# Side-chain swaps in a minibinder for acetyltransferase PA3944

An arginine on a helix of PA3944, an acetyltransferase from Pseudomonas aeruginosa, hydrogen-bonds to the backbone of a 77-residue minibinder just where the binder's second helix gives way to its tail. Around it, the target offers both hydrophobic patches and acidic side chains.

Target sequence: MNANLPPSAISELHGPRLLLRAWRDSDREAFAEMCADPQVMEFFPSVLDRAQSDALVDRVQAHFAERGYGPWALELPGEAAFIGFTGLFDVTMDVHFAPTVEIGWRLAPAYWGRGLAREAAETALDFAFERLRLPEVVAFTTPPNRRSWGLMERLGMRRDPAEDFDHPLLAADHPMRRHILYRVDAARWAER

Starting binder: SDDDDDNDPNSPAGKARQKAEDSYAKATKSVQKRFGKKYKQMKKDGKDSKDNVKKLLKQLKDNLVFVFMIWKGSIFM

Predicted complex (target, then binder):
């Protein structure tokens, strides 16, 4: 991408109930509350303080500026200005399946169990395959995170246990180091 | 690609990357300050046993690893 070209506008994506949109400064407080919540952060090494959650938002914004996509802020019009995020992020870390694009999600607990993460993920995957023309999207999580890998399965993503991996940024003895990998390619997504 | 605008600090992407770098540095300092305060309070309270110090250091290590993961790894959920 030429440094003198204007950045592409961030696409807004529409699900039946959800708006996937660019982040606003007003989202930072609600996001910080999510990141400080042990229930939300159960499968991460720690909860985050405000400076840490702000750094995550800034990294997300850098990804959008560089790539034209990223983890979108989720809005539920008529009900909630911000409920979490879902979207696409480049995988460049030292893993056997990089480089690729991952999909991920995180919603505040009040919005769990309503099919909203699935709606957001389907919306983002439609964008990934139809507009970006990606050949494949991956997702990965730790084995105890049943809510997350259960969603990966409901989206039609598939796991091969031979592709389980250790997160390269966690020490070999870290209890969260082992991850499981799911994939979906464009052909399978089109046939769903 | 080794796309050439990734290296231009004055592009919108370069400015956003610099802001993210600054935020990462700020978050790292925040963790160090917070754990430094915890250690000082632990000593003031007389609770600085070897086991308690070891637990505090493990918490610090886990938190710093997570800040590093935000910077270098996936932010996946």
């Amino acid at each position: 991408m030429n440094a003198n070209l204007p950045p592409s506008a961030i696409s807004e994506l529409h699900g039946p109930r959800l708006l996937l949109r660019a982040w606003r400064d007003s989202d930072r407080e609600a996001f910080a509350e999510m990141c400080a919540d042990p229930q939300v952060m159960e499968f991460f090494p720690s909860v985050l303080d405000r400076a840490q959650s702000d750094a995550l938002v800034d990294r997300v914004q850098a990804h959008f500026a560089e790539r034209g996509y990223g983890p979108w802020a989720l809005e539920l019009p008529g009900e909630a200005a911000f409920i979490g995020f879902t979207g696409l992020f480049d995988v460049t870390m030292d893993v056997h399946f990089a480089p690729t694009v991952e999909i991920g999600w995180r919603l505040a607990p009040a919005y769990w169990g309503r099919g909203l993460a699935r709606e957001a993920a389907e919306t983002a995957l439609d964008f990934a395959f139809e507009r970006l023309r990606l050949p494949e999207v991956v997702a990965f999580t730790t084995p105890p995170n049943r809510r997350s890998w259960g969603l990966m399965e409901r989206l039609g993503m598939r796991r091969d246990p031979a592709e389980d991996f250790d997160h390269p940024l966690l020490a070999a003895d870290h209890p969260m180091r082992r991850h499981i990998l799911y994939r979906v390619d464009a052909a399978r997504w089109a046939e769903r | 690609s080794d796309d050439d605008d990734d290296n231009d600090p004055n592009s919108p992407a370069g400015k956003a990357r610099q802001k993210a770098e600054d935020s990462y540095a700020k978050a790292t300092k925040s963790v160090q300050k917070r754990f430094g305060k915890k250690y000082k309070q632990m000593k003031k309270d007389g609770k600085d046993s070897k086991d308690n110090v070891k637990k505090l250091l493990k918490q610090l290590k886990d938190n710093l690893v997570f800040v590093f993961m935000i910077w270098k790894g996936s932010i996946f959920m």

Nothing here is measured: structures and outcomes alike are computed predictions. Each step is compared with the template, meaning the best design so far. Swaps always refer to binder residues.

## Step 1: M69->L

Problem: What happens when a branched leucine replaces this methionine in helix 2?

Solution: Predicted affinity holds about level, and the template stays. Methionine rests against target H167, L169 and L170, while leucine keeps only L169, so the wider reach seems dispensable.

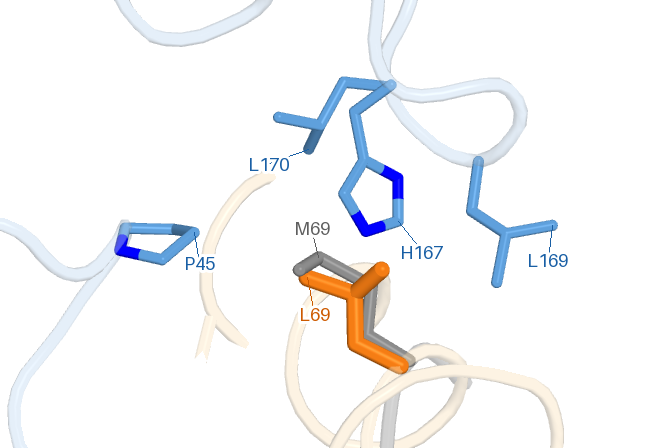
M69->L, with the old side chain gray, the new one orange, and target H167, L169 and L170 blue. Each close-up shows one of several predicted models, with close polar atoms joined by dashes; the text counts only contacts that most of the models share.

## Step 2: M77->L

Problem: Does the same swap matter at the tip of the tail?

Solution: Predicted binding is essentially unchanged, so methionine remains. Leucine settles against target F44, which methionine only grazes, without evident benefit.

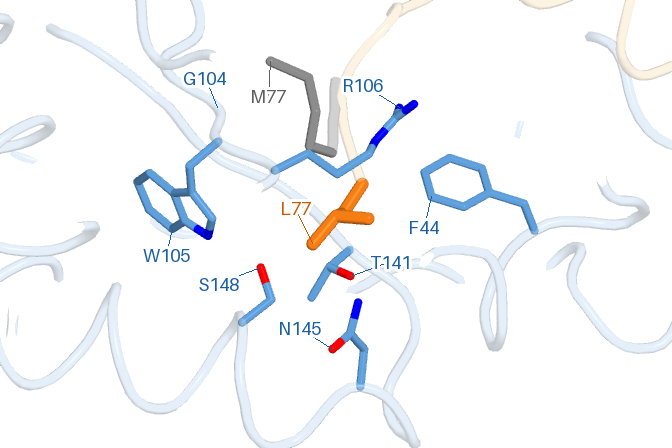
M77->L with target F44, R106 and T141.

## Step 3: M77->F

Problem: How does an aromatic ring fare there?

Solution: There is no clear predicted gain or loss, and the template stands. The ring meets target F44 and H167, while binder I75 trades target F89 for R59.

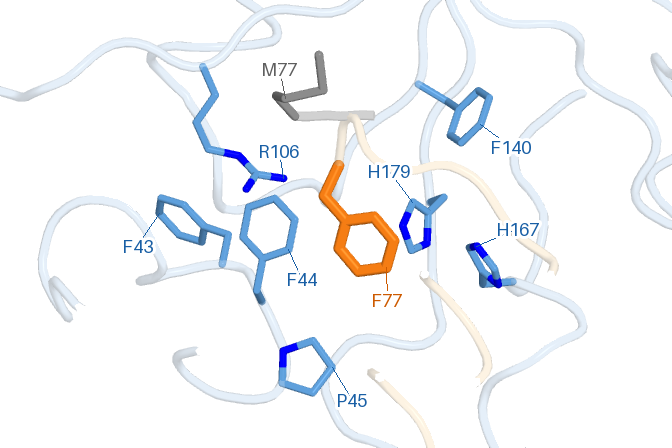
M77->F with target F44 and H167.

## Step 4: I75->V

Problem: What follows from trimming one carbon off this tail residue?

Solution: Predicted affinity rises, and V75 enters the template. Valine keeps isoleucine's contacts with target L56, V60 and F89, adds R59, and forms a backbone hydrogen bond to R106. The smaller side chain may let the tail seat more comfortably.

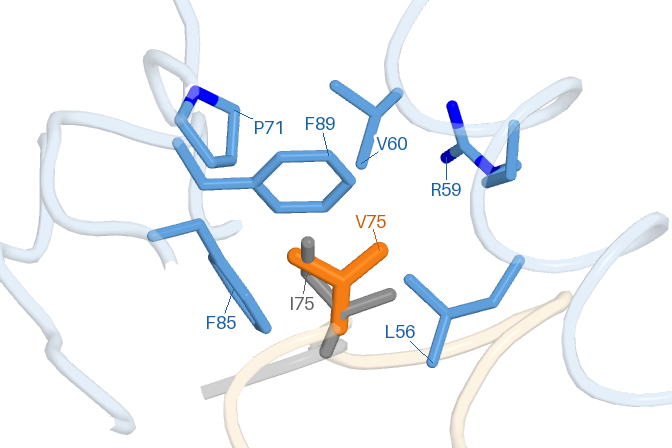
I75->V among target L56, R59, V60 and F89.

## Step 5: V65->W

Problem: What does tryptophan do at this helix 2 position?

Solution: It is predicted to impair binding and is dropped. Valine skims target L169 and L170, whereas tryptophan lies against both and hydrogen-bonds to the L169 backbone. However, binder N63 loses hydrogen bonds to target S46 and V47, which may outweigh those additions.

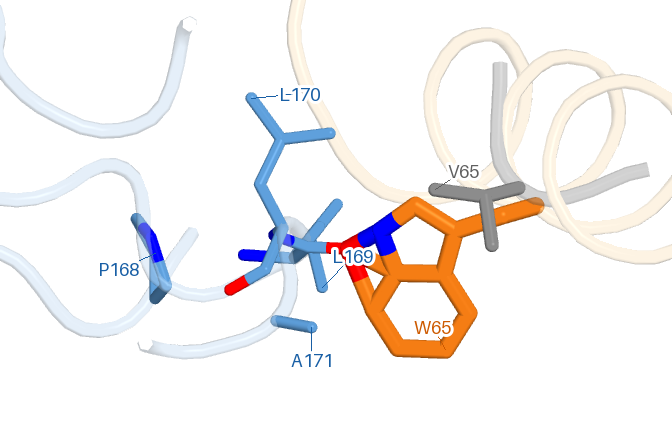
V65->W beside target L169 and L170.

## Step 6: N63->E, I70->M, K72->N

Problem: How does helix 2 take these swaps together?

Solution: Predicted affinity falls, and none is kept. The binder shifts, with M70 reaching target M41, L48 and R106, and N72 hydrogen-bonding to target H179. Meanwhile E63 lacks asparagine's bonds to target S46 and V47, and binder F66 leaves target M41, F44 and P45. No single swap can be blamed.

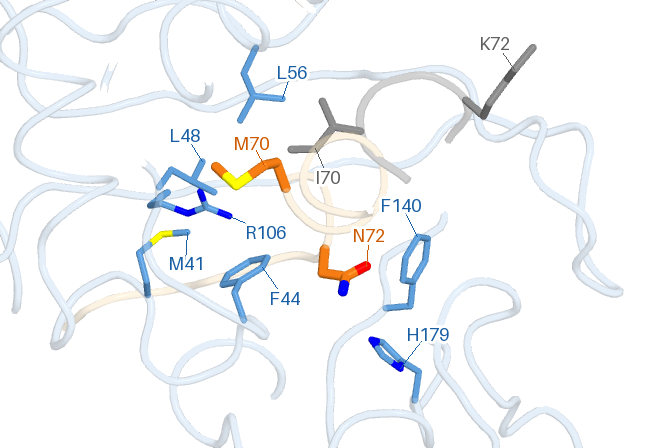
I70->M and K72->N with target M41, F44, R106 and H179, the old binder overlaid on the new pose.

## Step 7: P12->Y, Y24->W, M77->E

Problem: What about larger rings in helix 1 plus an acidic tail tip?

Solution: The set brings a predicted loss and is left out. Y12 meets target P6, W24 only brushes target A55, and E77 hydrogen-bonds to target H179. Binder F66 again parts from target M41 and F44, a possible cause.

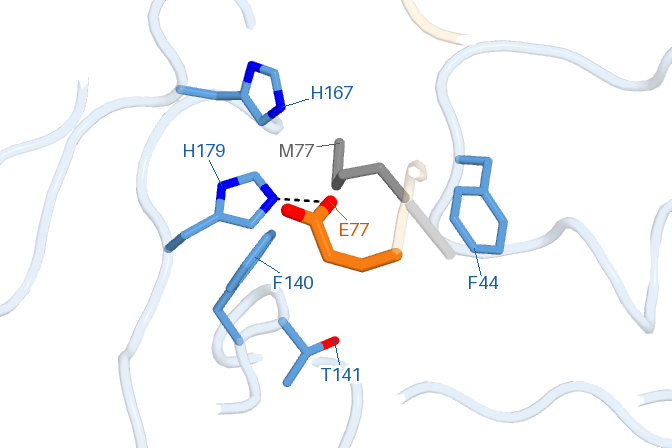
M77->E with target F44, F140, T141 and H179.

## Step 8: S23->V

Problem: What if this helix 1 serine becomes hydrophobic?

Solution: Predicted affinity falls sharply, so serine stays. It sits against target A55 and hydrogen-bonds to D58, whereas the valine variant cannot be placed reliably. The missing hydroxyl, the added bulk or both are probably responsible.

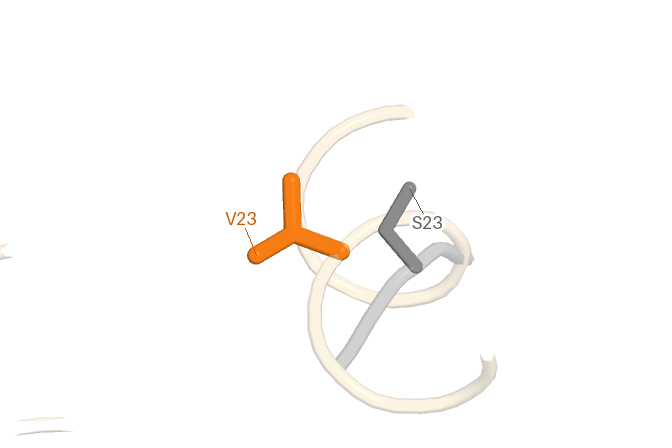
S23->V, with the old binder overlaid on the new pose.

## Step 9: I70->D

Problem: How does a charge fare in place of this helix 2 isoleucine?

Solution: There is a slight predicted loss, and isoleucine is retained. Both side chains touch target L56, but a carboxylate is presumably a poorer partner for leucine.

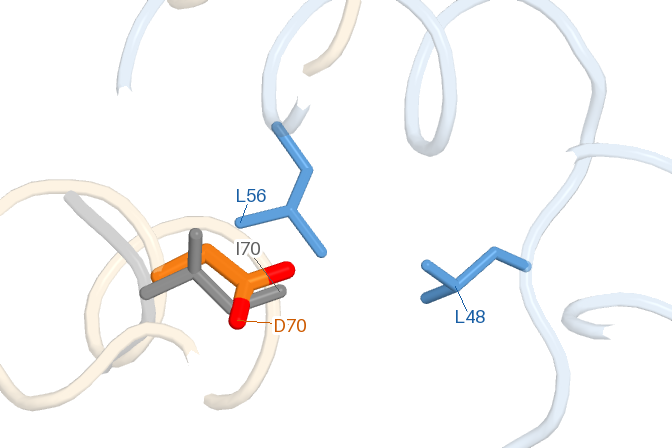
I70->D beside target L48 and L56.

## Step 10: A27->F, V31->Y, V67->Q

Problem: What comes of enlarging side chains on both helices?

Solution: The combination is predicted to impair binding severely and is discarded. All three original residues lie near target Q52, and the variant has no dependable placement. Crowding is plausible, though the swaps are not tested separately.

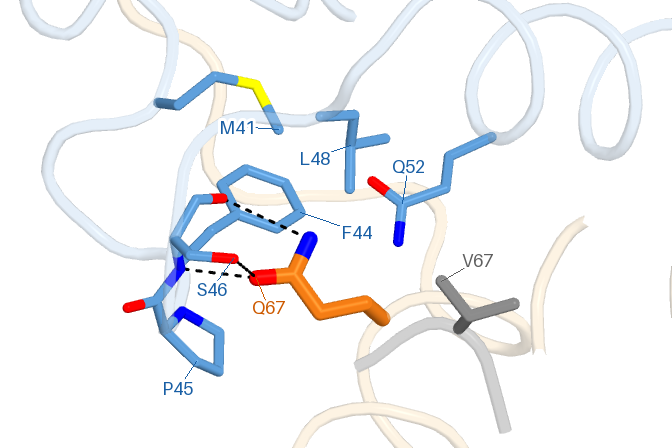
V67->Q with target S46, L48 and Q52.

## Step 11: D4->T, V65->L, S74->V

Problem: What results from changing the opening loop, helix 2 and the tail at once?

Solution: Together they yield a predicted gain, and all join the template. L65 engages target L170, which valine only skims. V74 gives up serine's hydrogen bond to target E102 and meets H167, while position 4 still has no stable partner. The backbone of binder M77 also bonds to target T141. The credit cannot be divided among the swaps.

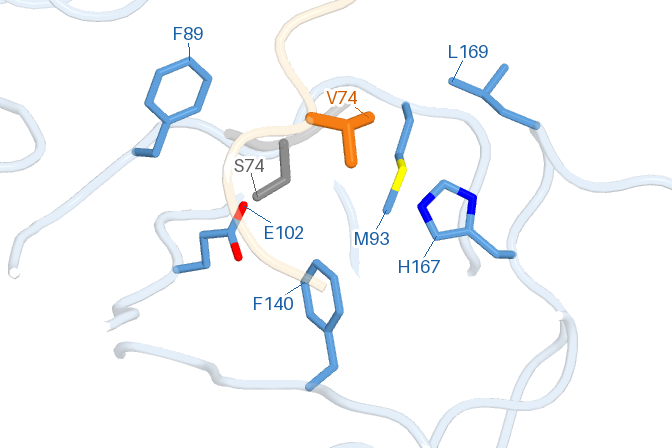
S74->V with target E102, F140 and H167.

## Step 12: K26->Y, S30->F, F76->N

Problem: Suppose helix 1 gains aromatic rings while the tail loses one?

Solution: A large predicted loss follows, leaving the template as it is. The variant's position is uncertain. In the template, S30 hydrogen-bonds to target D49, and F76 nestles among target P71, F85 and the strand from E102 to W105. Losing either interaction could be costly.

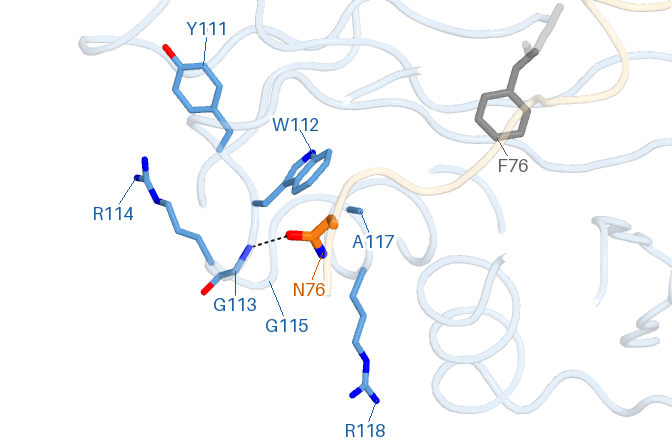
F76->N with target Y111, W112 and R114, the old binder overlaid on the new pose.

## Step 13: N63->Q

Problem: Does the length of this helix 2 amide matter?

Solution: Predicted affinity falls, so asparagine remains. Glutamine keeps a hydrogen bond to target Q52 and adds S46, but binder V31 and R34 lose contacts with target Q52. The longer side chain may disturb the seating of helix 1.

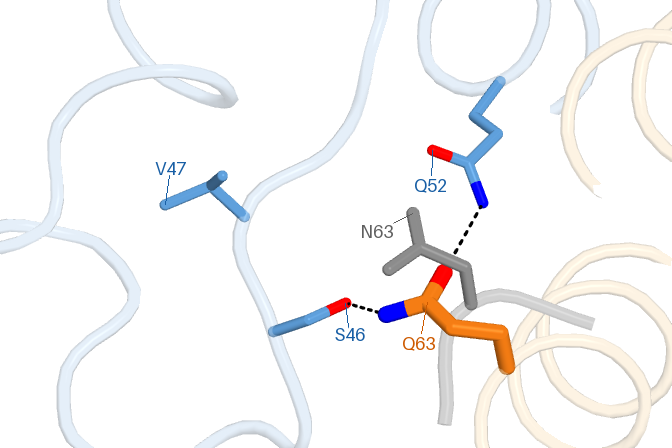
N63->Q with target S46, V47 and Q52.

## Step 14: W71->K

Problem: What does lysine do in place of tryptophan near the end of helix 2?

Solution: It is predicted to improve binding and is carried forward. Either residue bonds to target R59 through its backbone, so the direct contacts do not explain the gain. Binder Y24 and the I70 backbone newly engage that arginine, perhaps because the bulky ring is gone.

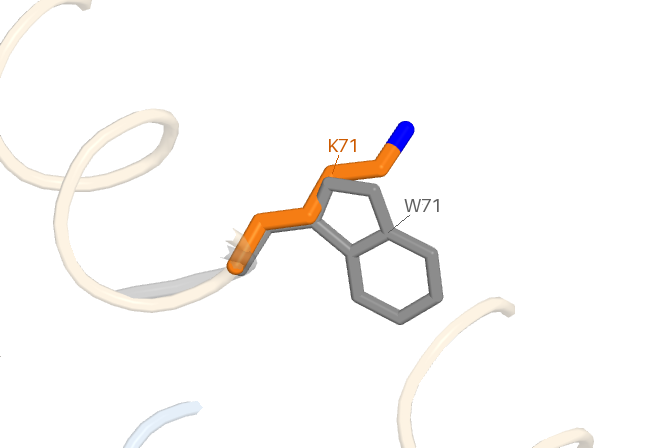
W71->K in close-up.

## Step 15: K15->V

Problem: What is the effect of removing this charge from helix 1?

Solution: Predicted affinity hardly moves, and lysine stays. Neither side chain makes lasting contact with the target, which likely explains the indifference.

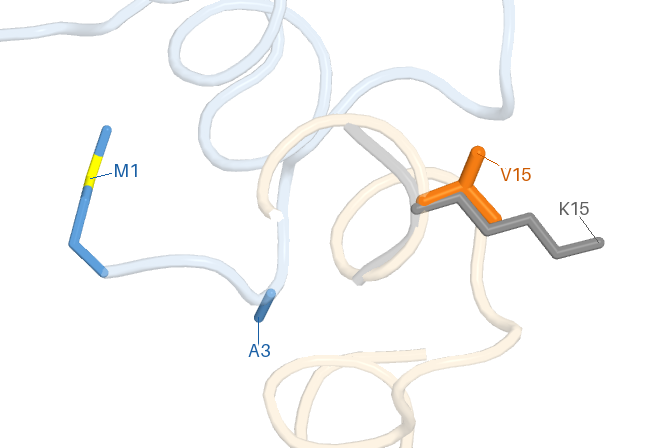
K15->V with target M1 and A3.

## Step 16: Y24->A, V75->F, M77->P

Problem: How does a smaller helix 1 residue combine with a reshaped tail?

Solution: The result is a predicted loss, and the swaps are set aside. A24 loses tyrosine's contact with target R59. F75 reaches target P71 but lacks the backbone bond to R106, and P77, having no backbone NH, lacks the one to target T141. Any of these could contribute.

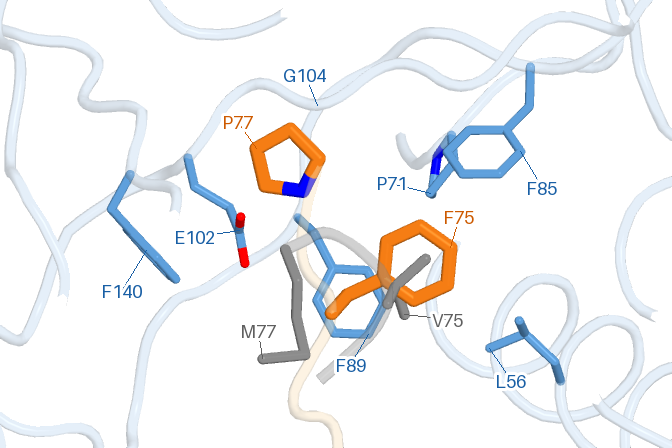
V75->F and M77->P with target P71, F85, G104 and F140.

## What the predictions favor

The best design overall carries D4->T, V65->L, W71->K, S74->V and I75->V. It shows a large predicted gain over the start, and its interface is modelled with confidence.

Final binder: SDDTDDNDPNSPAGKARQKAEDSYAKATKSVQKRFGKKYKQMKKDGKDSKDNVKKLLKQLKDNLLFVFMIKKGVVFM

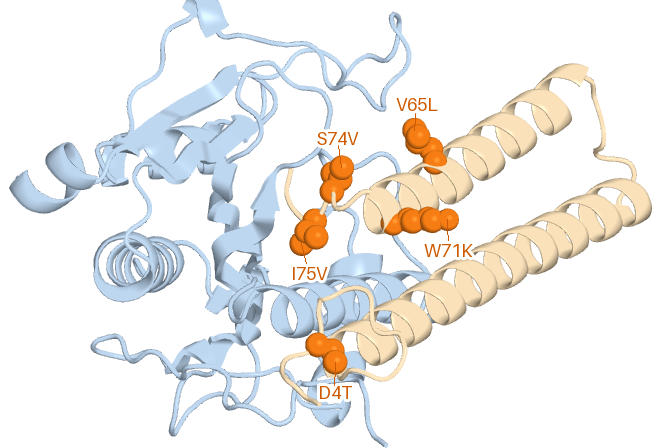
The whole final complex, with the target pale blue, the binder pale orange, and side chains that differ from the start as orange spheres.

Along helix 1, the predictions favor a small polar serine at 23, facing target D58. Compact A27, S30 and V31, together with the salt-bridging R34, suit the surface around target D49 and Q52. In helix 2, they favor asparagine over glutamine at 63, hydrophobic isoleucine at 70, and lysine over tryptophan at 71, where the backbone meets target R59. Binder F66, never itself swapped, supplies a ring against target M41, F44 and P45.

In the tail, the favored arrangement has a small hydrophobic valine at 75, aromatic F76 against the target's strands, and backbone bonds to target R106 and T141. Binder positions 15, 69 and 77 tolerate the hydrophobic swaps tried singly. The predictions argue against valine at 23 and tryptophan at 65 and, less certainly because the swaps come in groups, against large rings at 27, 30, 31 or 75 and removal of the ring at 76.